Biochemist: The target is a molybdopterin-binding protein, with this sequence: MHNIKYLVILLLFFTVMANAQESRQFTIEGKVKRPLTITLNNLSAYKPVNLDSVTIFNHLMQRKGSIRNIKGVLLKDILAKVEIEAASPKTLSEYYLIFTATDNYKVVYSWNEIFNSPTGNQLMVLSSYDTEPAKAEKGNIAIVTPSDFATGRRFVKGLSKISILQVN

The starting minibinder has 78 residues: QLSKAERFRRIRMMMQQQRQQYAQRNGGKGNNQEFLRILQKFVGSETKKEYRKYFKEFKKKFATDAKVADKSFKEFLQ

How does it sit?

Structural biologist: Every structure and binding change here is a computational prediction, not a measurement. On the binder's first helix, R9 and R12 lie against target F149, and Q16 reaches target P118 and Q122. Along the second, N32 meets target N121, L36 rests on target L51 and Q122, Q40 fits against target V54 and P146, K41 forms a salt bridge with target D52, and V43 touches target F57. In the following loop, the backbone of S45 hydrogen-bonds to target R63.

Biochemist: All swaps are in the binder. What does L to T at position 39 do to affinity?

Structural biologist: Predicted affinity increases, making this the current lead. The second-helix leucine only grazes target Q122, and threonine has no stable contact. Binder L36 gains target P146, while binder R12 stops resting on target F149. Any benefit is probably indirect.

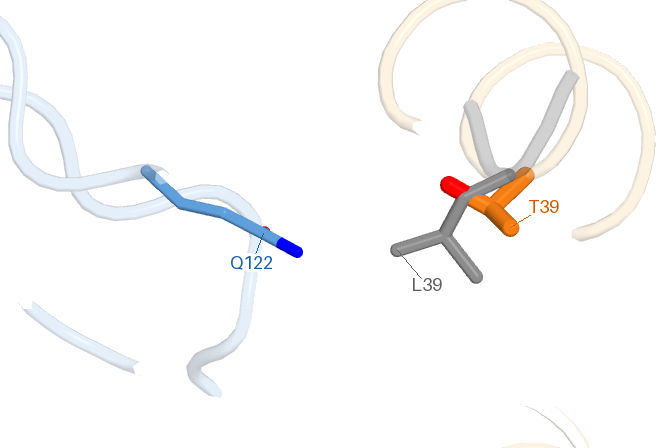
L to T at position 39 near target Q122, with the old side chain gray, the new one orange and target residues blue. In every panel, a dashed line is a polar contact in that particular model; the text follows the consensus of the predictions, so the two can differ.

Biochemist: True or false: R to I at position 9, V to Y at 43 and E to Y at 46 together loosen binding.

Structural biologist: True, predicted binding is far weaker, with no reliable placement on the target. In the current lead, R9 lies on target F149, V43 on target F57, and loop residue E46 skims target R63. Tyrosine may be too bulky at 43, but no swap is tested alone.

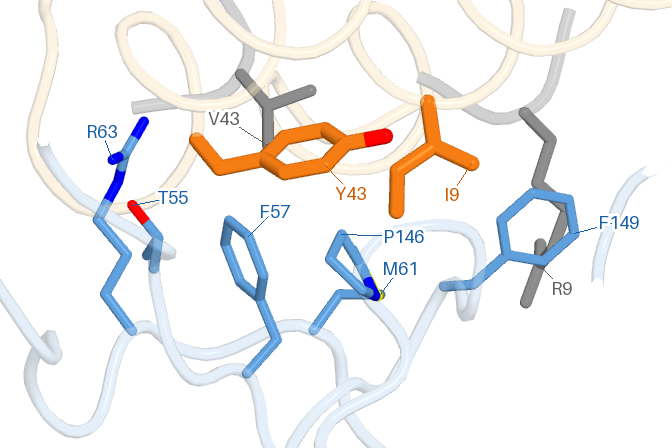
V to Y at 43 and R to I at 9, overlaid on the earlier pose near target F57, R63 and F149.

Biochemist: Is binding tighter or looser with Q to M at position 33 and V to I at 43?

Structural biologist: Neither, by prediction, so the current lead stays. On the second helix, Q33 hydrogen-bonds to the backbone of target N50, whereas methionine leans on target V49, perhaps an even trade of polar for hydrophobic contact. Isoleucine keeps valine's contacts with target F57 and R63.

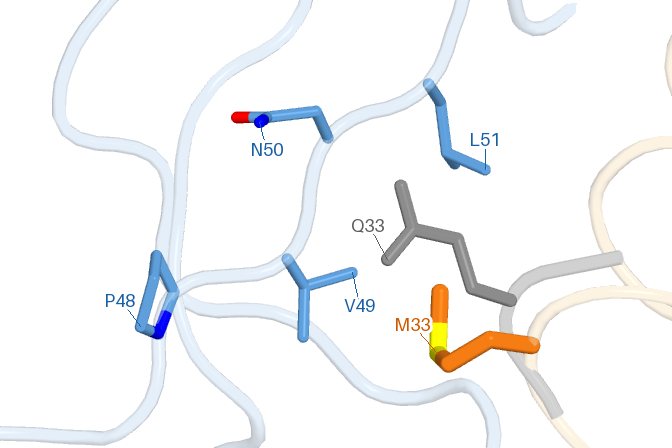
Q to M at 33 beside target V49, N50 and L51.

Biochemist: What is your estimate for Q to Y at position 20, N to Q at 32 and Q to E at 33?

Structural biologist: They weaken binding greatly, by this estimate, and leave the pose uncertain. First-helix Q20 only brushes target P118, but N32 and Q33 hydrogen-bond to the backbones of target N121 and N50. Disturbing both neighbours may unseat that end of the second helix.

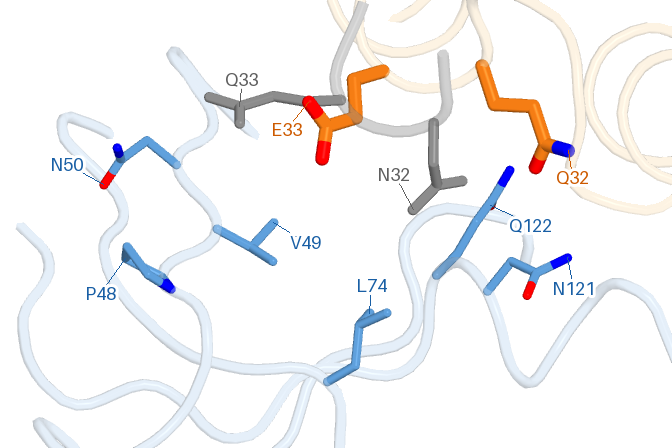
Q to E at 33 and N to Q at 32 near target V49, N50 and N121.

Biochemist: Is it favourable to combine Q to I at position 33, V to I at 43 and S to A at 45?

Structural biologist: It is predicted to be neutral, and is not kept. I33 reaches target V49 as methionine does, and I43 again holds target F57. A45 loses the backbone bond to target R63, and binder K41 its salt bridge with target D52, suggesting that neither link is essential.

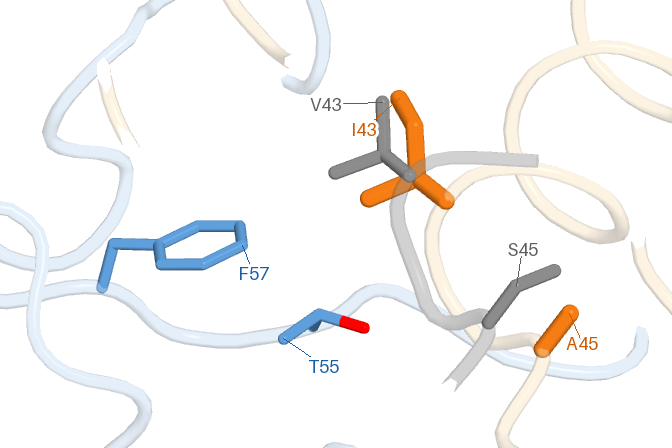
V to I at 43 and S to A at 45 near target T55 and F57.

Biochemist: Evaluate F to L at position 8 with S to V at 72.

Structural biologist: Computed affinity rises, and both swaps enter the current lead. On the first helix, F8 grazes target R63, while leucine lightly touches target F57, a plausible hydrophobic partner. Position 72, on the fourth helix, has no lasting contact either way. Such light contacts hardly explain the gain.

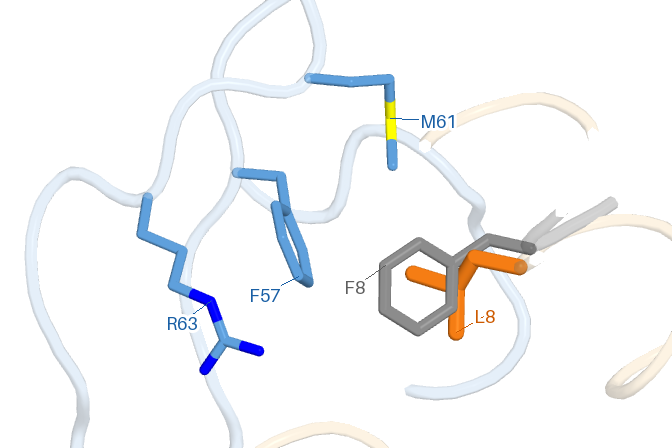
F to L at 8 near target F57, M61 and R63.

Biochemist: True or false: N to Y at position 32 with G to A at 44 binds less tightly.

Structural biologist: True, much less tightly in the prediction, which finds no convincing pose. A large ring replaces the asparagine bonded to target N121, and a methyl group appears where second-helix G44 passes target T55 and R63. Either could cause crowding.

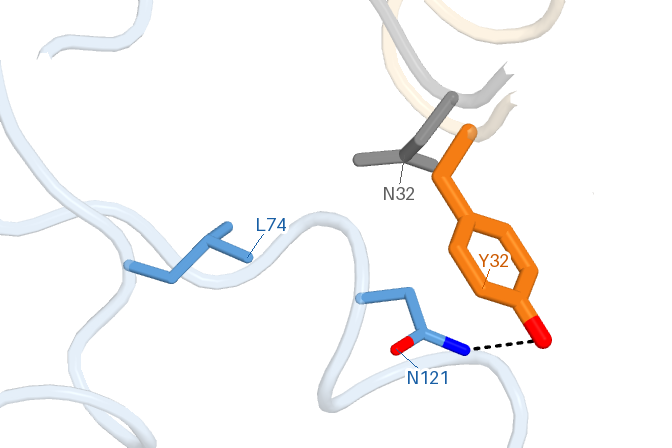
N to Y at 32 near target L74 and N121.

Biochemist: Tighter or looser with R to A at position 9, R to Y at 12 and V to T at 43?

Structural biologist: Far looser, as modelled, without a trustworthy pose. Alanine removes most of the chain lying on target F149. Tyrosine replaces an arginine bonded to the backbone of target P146 and D148, and threonine puts a hydroxyl by target F57. The blame cannot be apportioned.

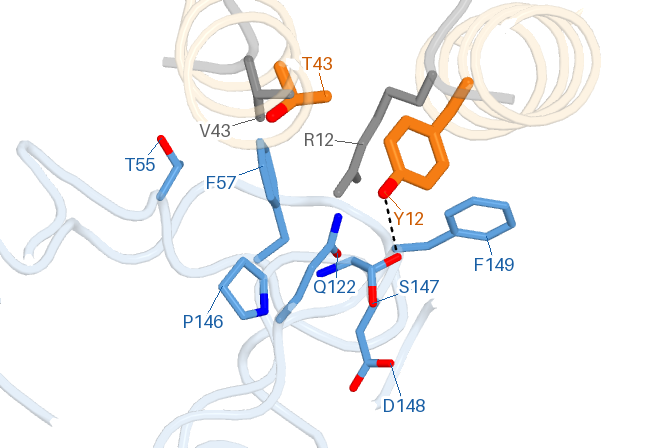
R to Y at 12 and V to T at 43 near target F57, P146, D148 and F149.

Biochemist: On the current lead, which now has L8 and V72, do Q to M at position 33 and V to I at 43 strengthen, weaken or preserve binding?

Structural biologist: They preserve it, by this estimate, and are left out. M33 retains glutamine's contact with target V49 but gives up the bond to target N50, and I43 behaves like valine. Binder L8 and R12 settle onto target F57 and F149, while binder S45 releases target R63.

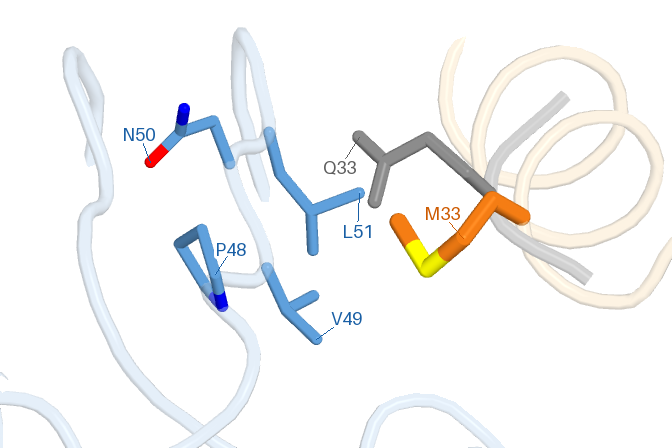
Q to M at 33 alongside target P48, V49, N50 and L51.

Biochemist: Is S to D at position 45 favourable?

Structural biologist: No, it is predicted to be strongly unfavourable, and the binder has no dependable pose. Aspartate might seem suited to target R63, but serine's bond to that residue comes from its backbone. Since alanine is tolerated in an earlier combination, aspartate's charge or shape may upset this loop.

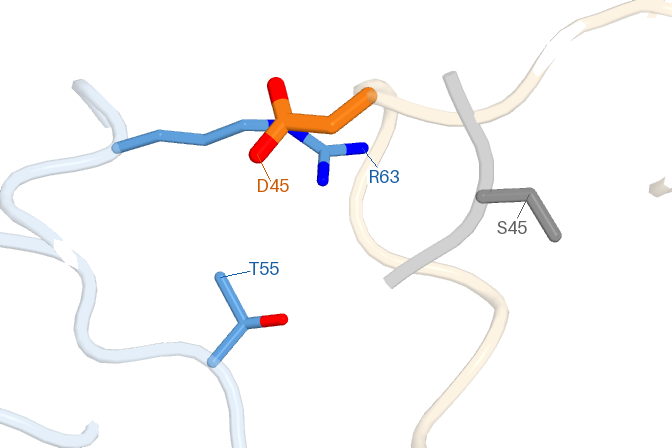
S to D at 45, superimposed on the earlier pose near target T55 and R63.

Biochemist: How does Q to K at position 40 affect affinity?

Structural biologist: Predicted affinity falls sharply, and the placement becomes unreliable. From the second helix, glutamine nestles against target V54 and P146 and hydrogen-bonds to the latter's backbone. That site probably suits a neutral amide much better than a longer, charged chain.

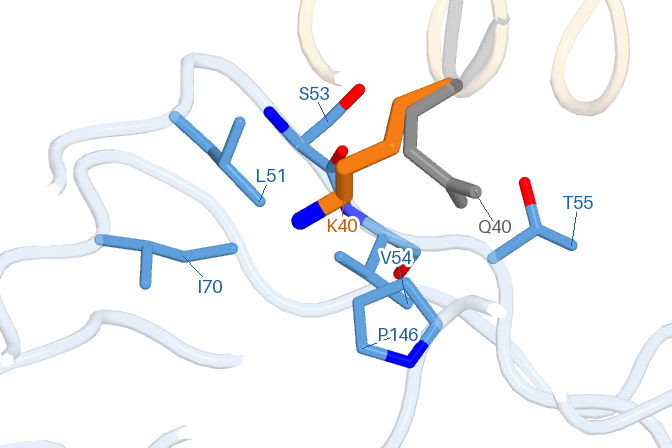
K in place of Q at 40, overlaid on the earlier pose among target V54, T55 and P146.

Biochemist: True or false: R to H at position 19 with Q to M at 33 weakens binding.

Structural biologist: False, predicted binding tightens, and both are carried forward. First-helix position 19 has no persistent contact before or after. M33 loses the bond to target N50 but now spans target V49 and L74. Binder L8 and R12 gain target F57 and F149, while some contacts of binder N32, K41 and S45 lapse. The broader hydrophobic fit may help, but M33 is neutral alongside I43, so it cannot take sole credit.

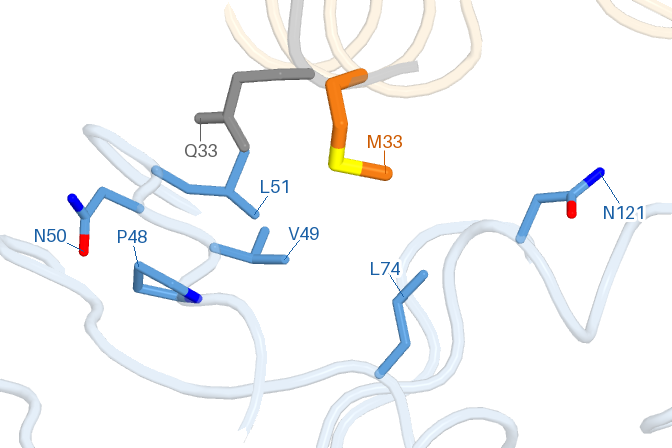
Q to M at 33 near target V49, N50, L51 and L74.

Biochemist: Does N to D at position 32 bind more tightly or more loosely?

Structural biologist: More loosely, the prediction says, so asparagine stays for now. Both side chains rest against target N121. The added charge may be poorly accommodated in this setting, though the contacts show no cause.

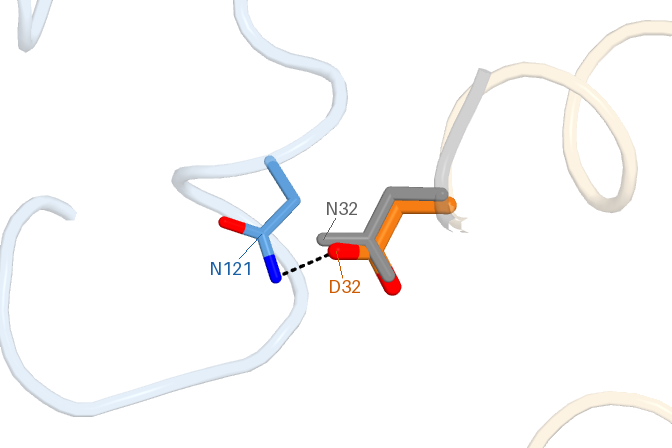
N to D at 32 beside target N121.

Biochemist: Your best estimate for L to M at position 77?

Structural biologist: Binding is preserved, by this estimate, and the current lead stands. Neither side chain engages the target from this fourth-helix position, and both are hydrophobic.

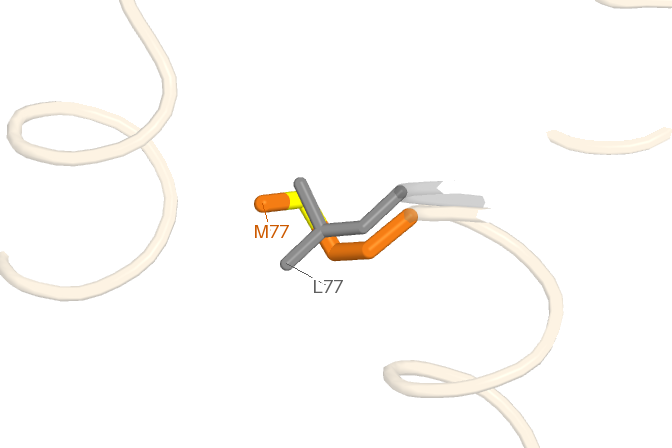
L to M at 77, with no target residue near enough to draw.

Biochemist: Are R to G at position 9 and M to R at 13 favourable together?

Structural biologist: No, they are computed to be unfavourable and are dropped. Both original side chains lie on target F149. R13 keeps that contact, but G9 scarcely reaches it. Less cover for the ring, or glycine's tendency to loosen a helix, could be responsible.

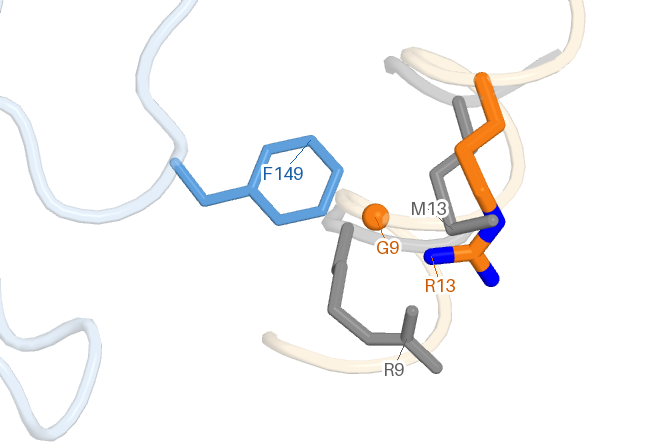
M to R at 13 and R to G at 9 by target F149.

Biochemist: Evaluate R to M at position 12, N to D at 32 and T to Q at 39.

Structural biologist: Modelled affinity increases, and all three join the current lead. M12 gives up arginine's bonds to the backbone of target P146, D148 and F149 but stays on the F149 ring, which suits a hydrophobic chain. D32 remains against target N121, and Q39 just reaches target Q122 and P146. Binder Q40 trades its fit against target P146 for a bond to the backbone of target T55, while binder L8 and G44 gain target M61 and R63. D32 alone is predicted to hurt, so its companions may outweigh it or change its surroundings.

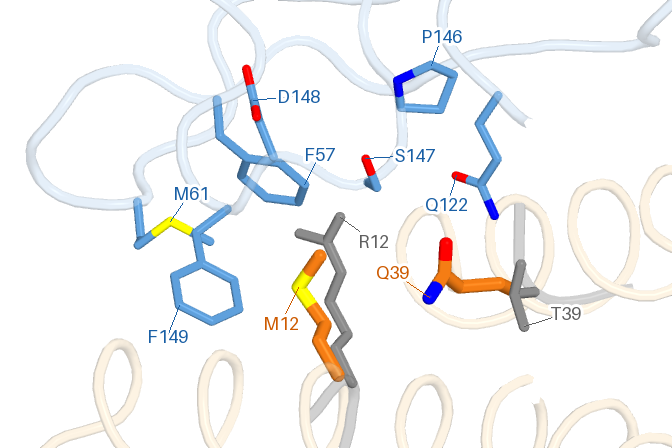
R to M at 12 and T to Q at 39 near target Q122, P146 and F149.

Biochemist: True or false: N to G at position 31, K to P at 41 and Y to K at 51 reduce binding.

Structural biologist: False, it is predicted to tighten, and all three are kept. Loop position 31 has no regular contact either way. P41 skims target S53 where lysine skims target D52, and third-helix K51 loses tyrosine's faint touch on target R63. Binder D32 now hydrogen-bonds to target Q122 and binder R37 to target N50, while binder positions 43 to 45 lose their backbone bonds to target R63. Glycine and proline may reposition the second helix.

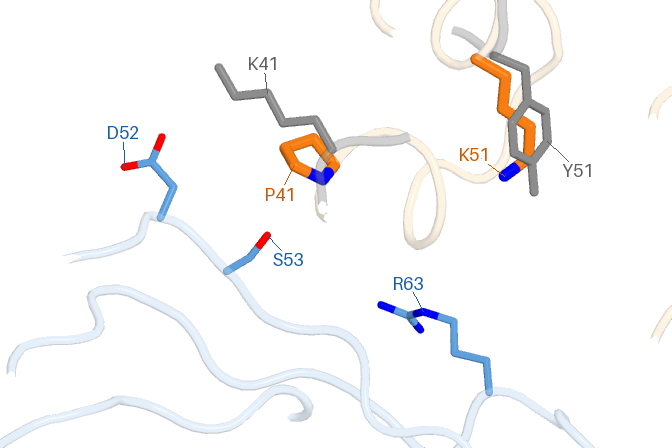
K to P at 41 and Y to K at 51 near target D52, S53 and R63.

Biochemist: Which design is best overall?

Structural biologist: That last variant, which has a confidently modelled interface and is predicted to bind far better than the start: QLSKAERLRRIMMMMQQQHQQYAQRNGGKGGDMEFLRIQQPFVGSETKKEKRKYFKEFKKKFATDAKVADKVFKEFLQ

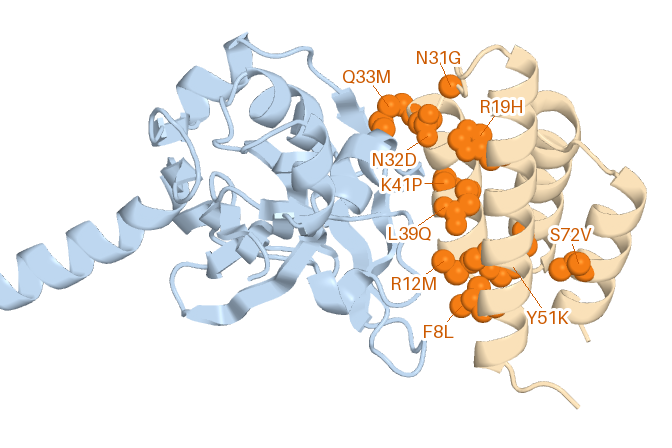
The final complex, with the target pale blue, the binder pale orange and side chains that differ from the start as orange spheres.

Biochemist: What does this target want from a binder?

Structural biologist: The predictions favor hydrophobic cover from two helices, edged by hydrogen bonds. On the first helix, A5, L8 and R9 cover target M61, with L8 also on target F57, and the long chains of R9, M12 and M13 lie on target F149. On the second, M33 and L36 cover the patch around target V49, L51 and P146, and valine or isoleucine at 43 meets target F57.

Among polar residues, the clearest preference is for glutamine at 40, against target V54 and the T55 backbone. Binder Q16, D32 and R37 hydrogen-bond to target S147, Q122 and N50 respectively, and binder E46 forms a salt bridge with target R63.

The predictions argue against lysine at 40, aspartate at 45, and aspartate at 32 introduced alone. Shortening position 9, enlarging 32, or putting tyrosine or threonine at 43 also looks risky, though those swaps appear only in combination.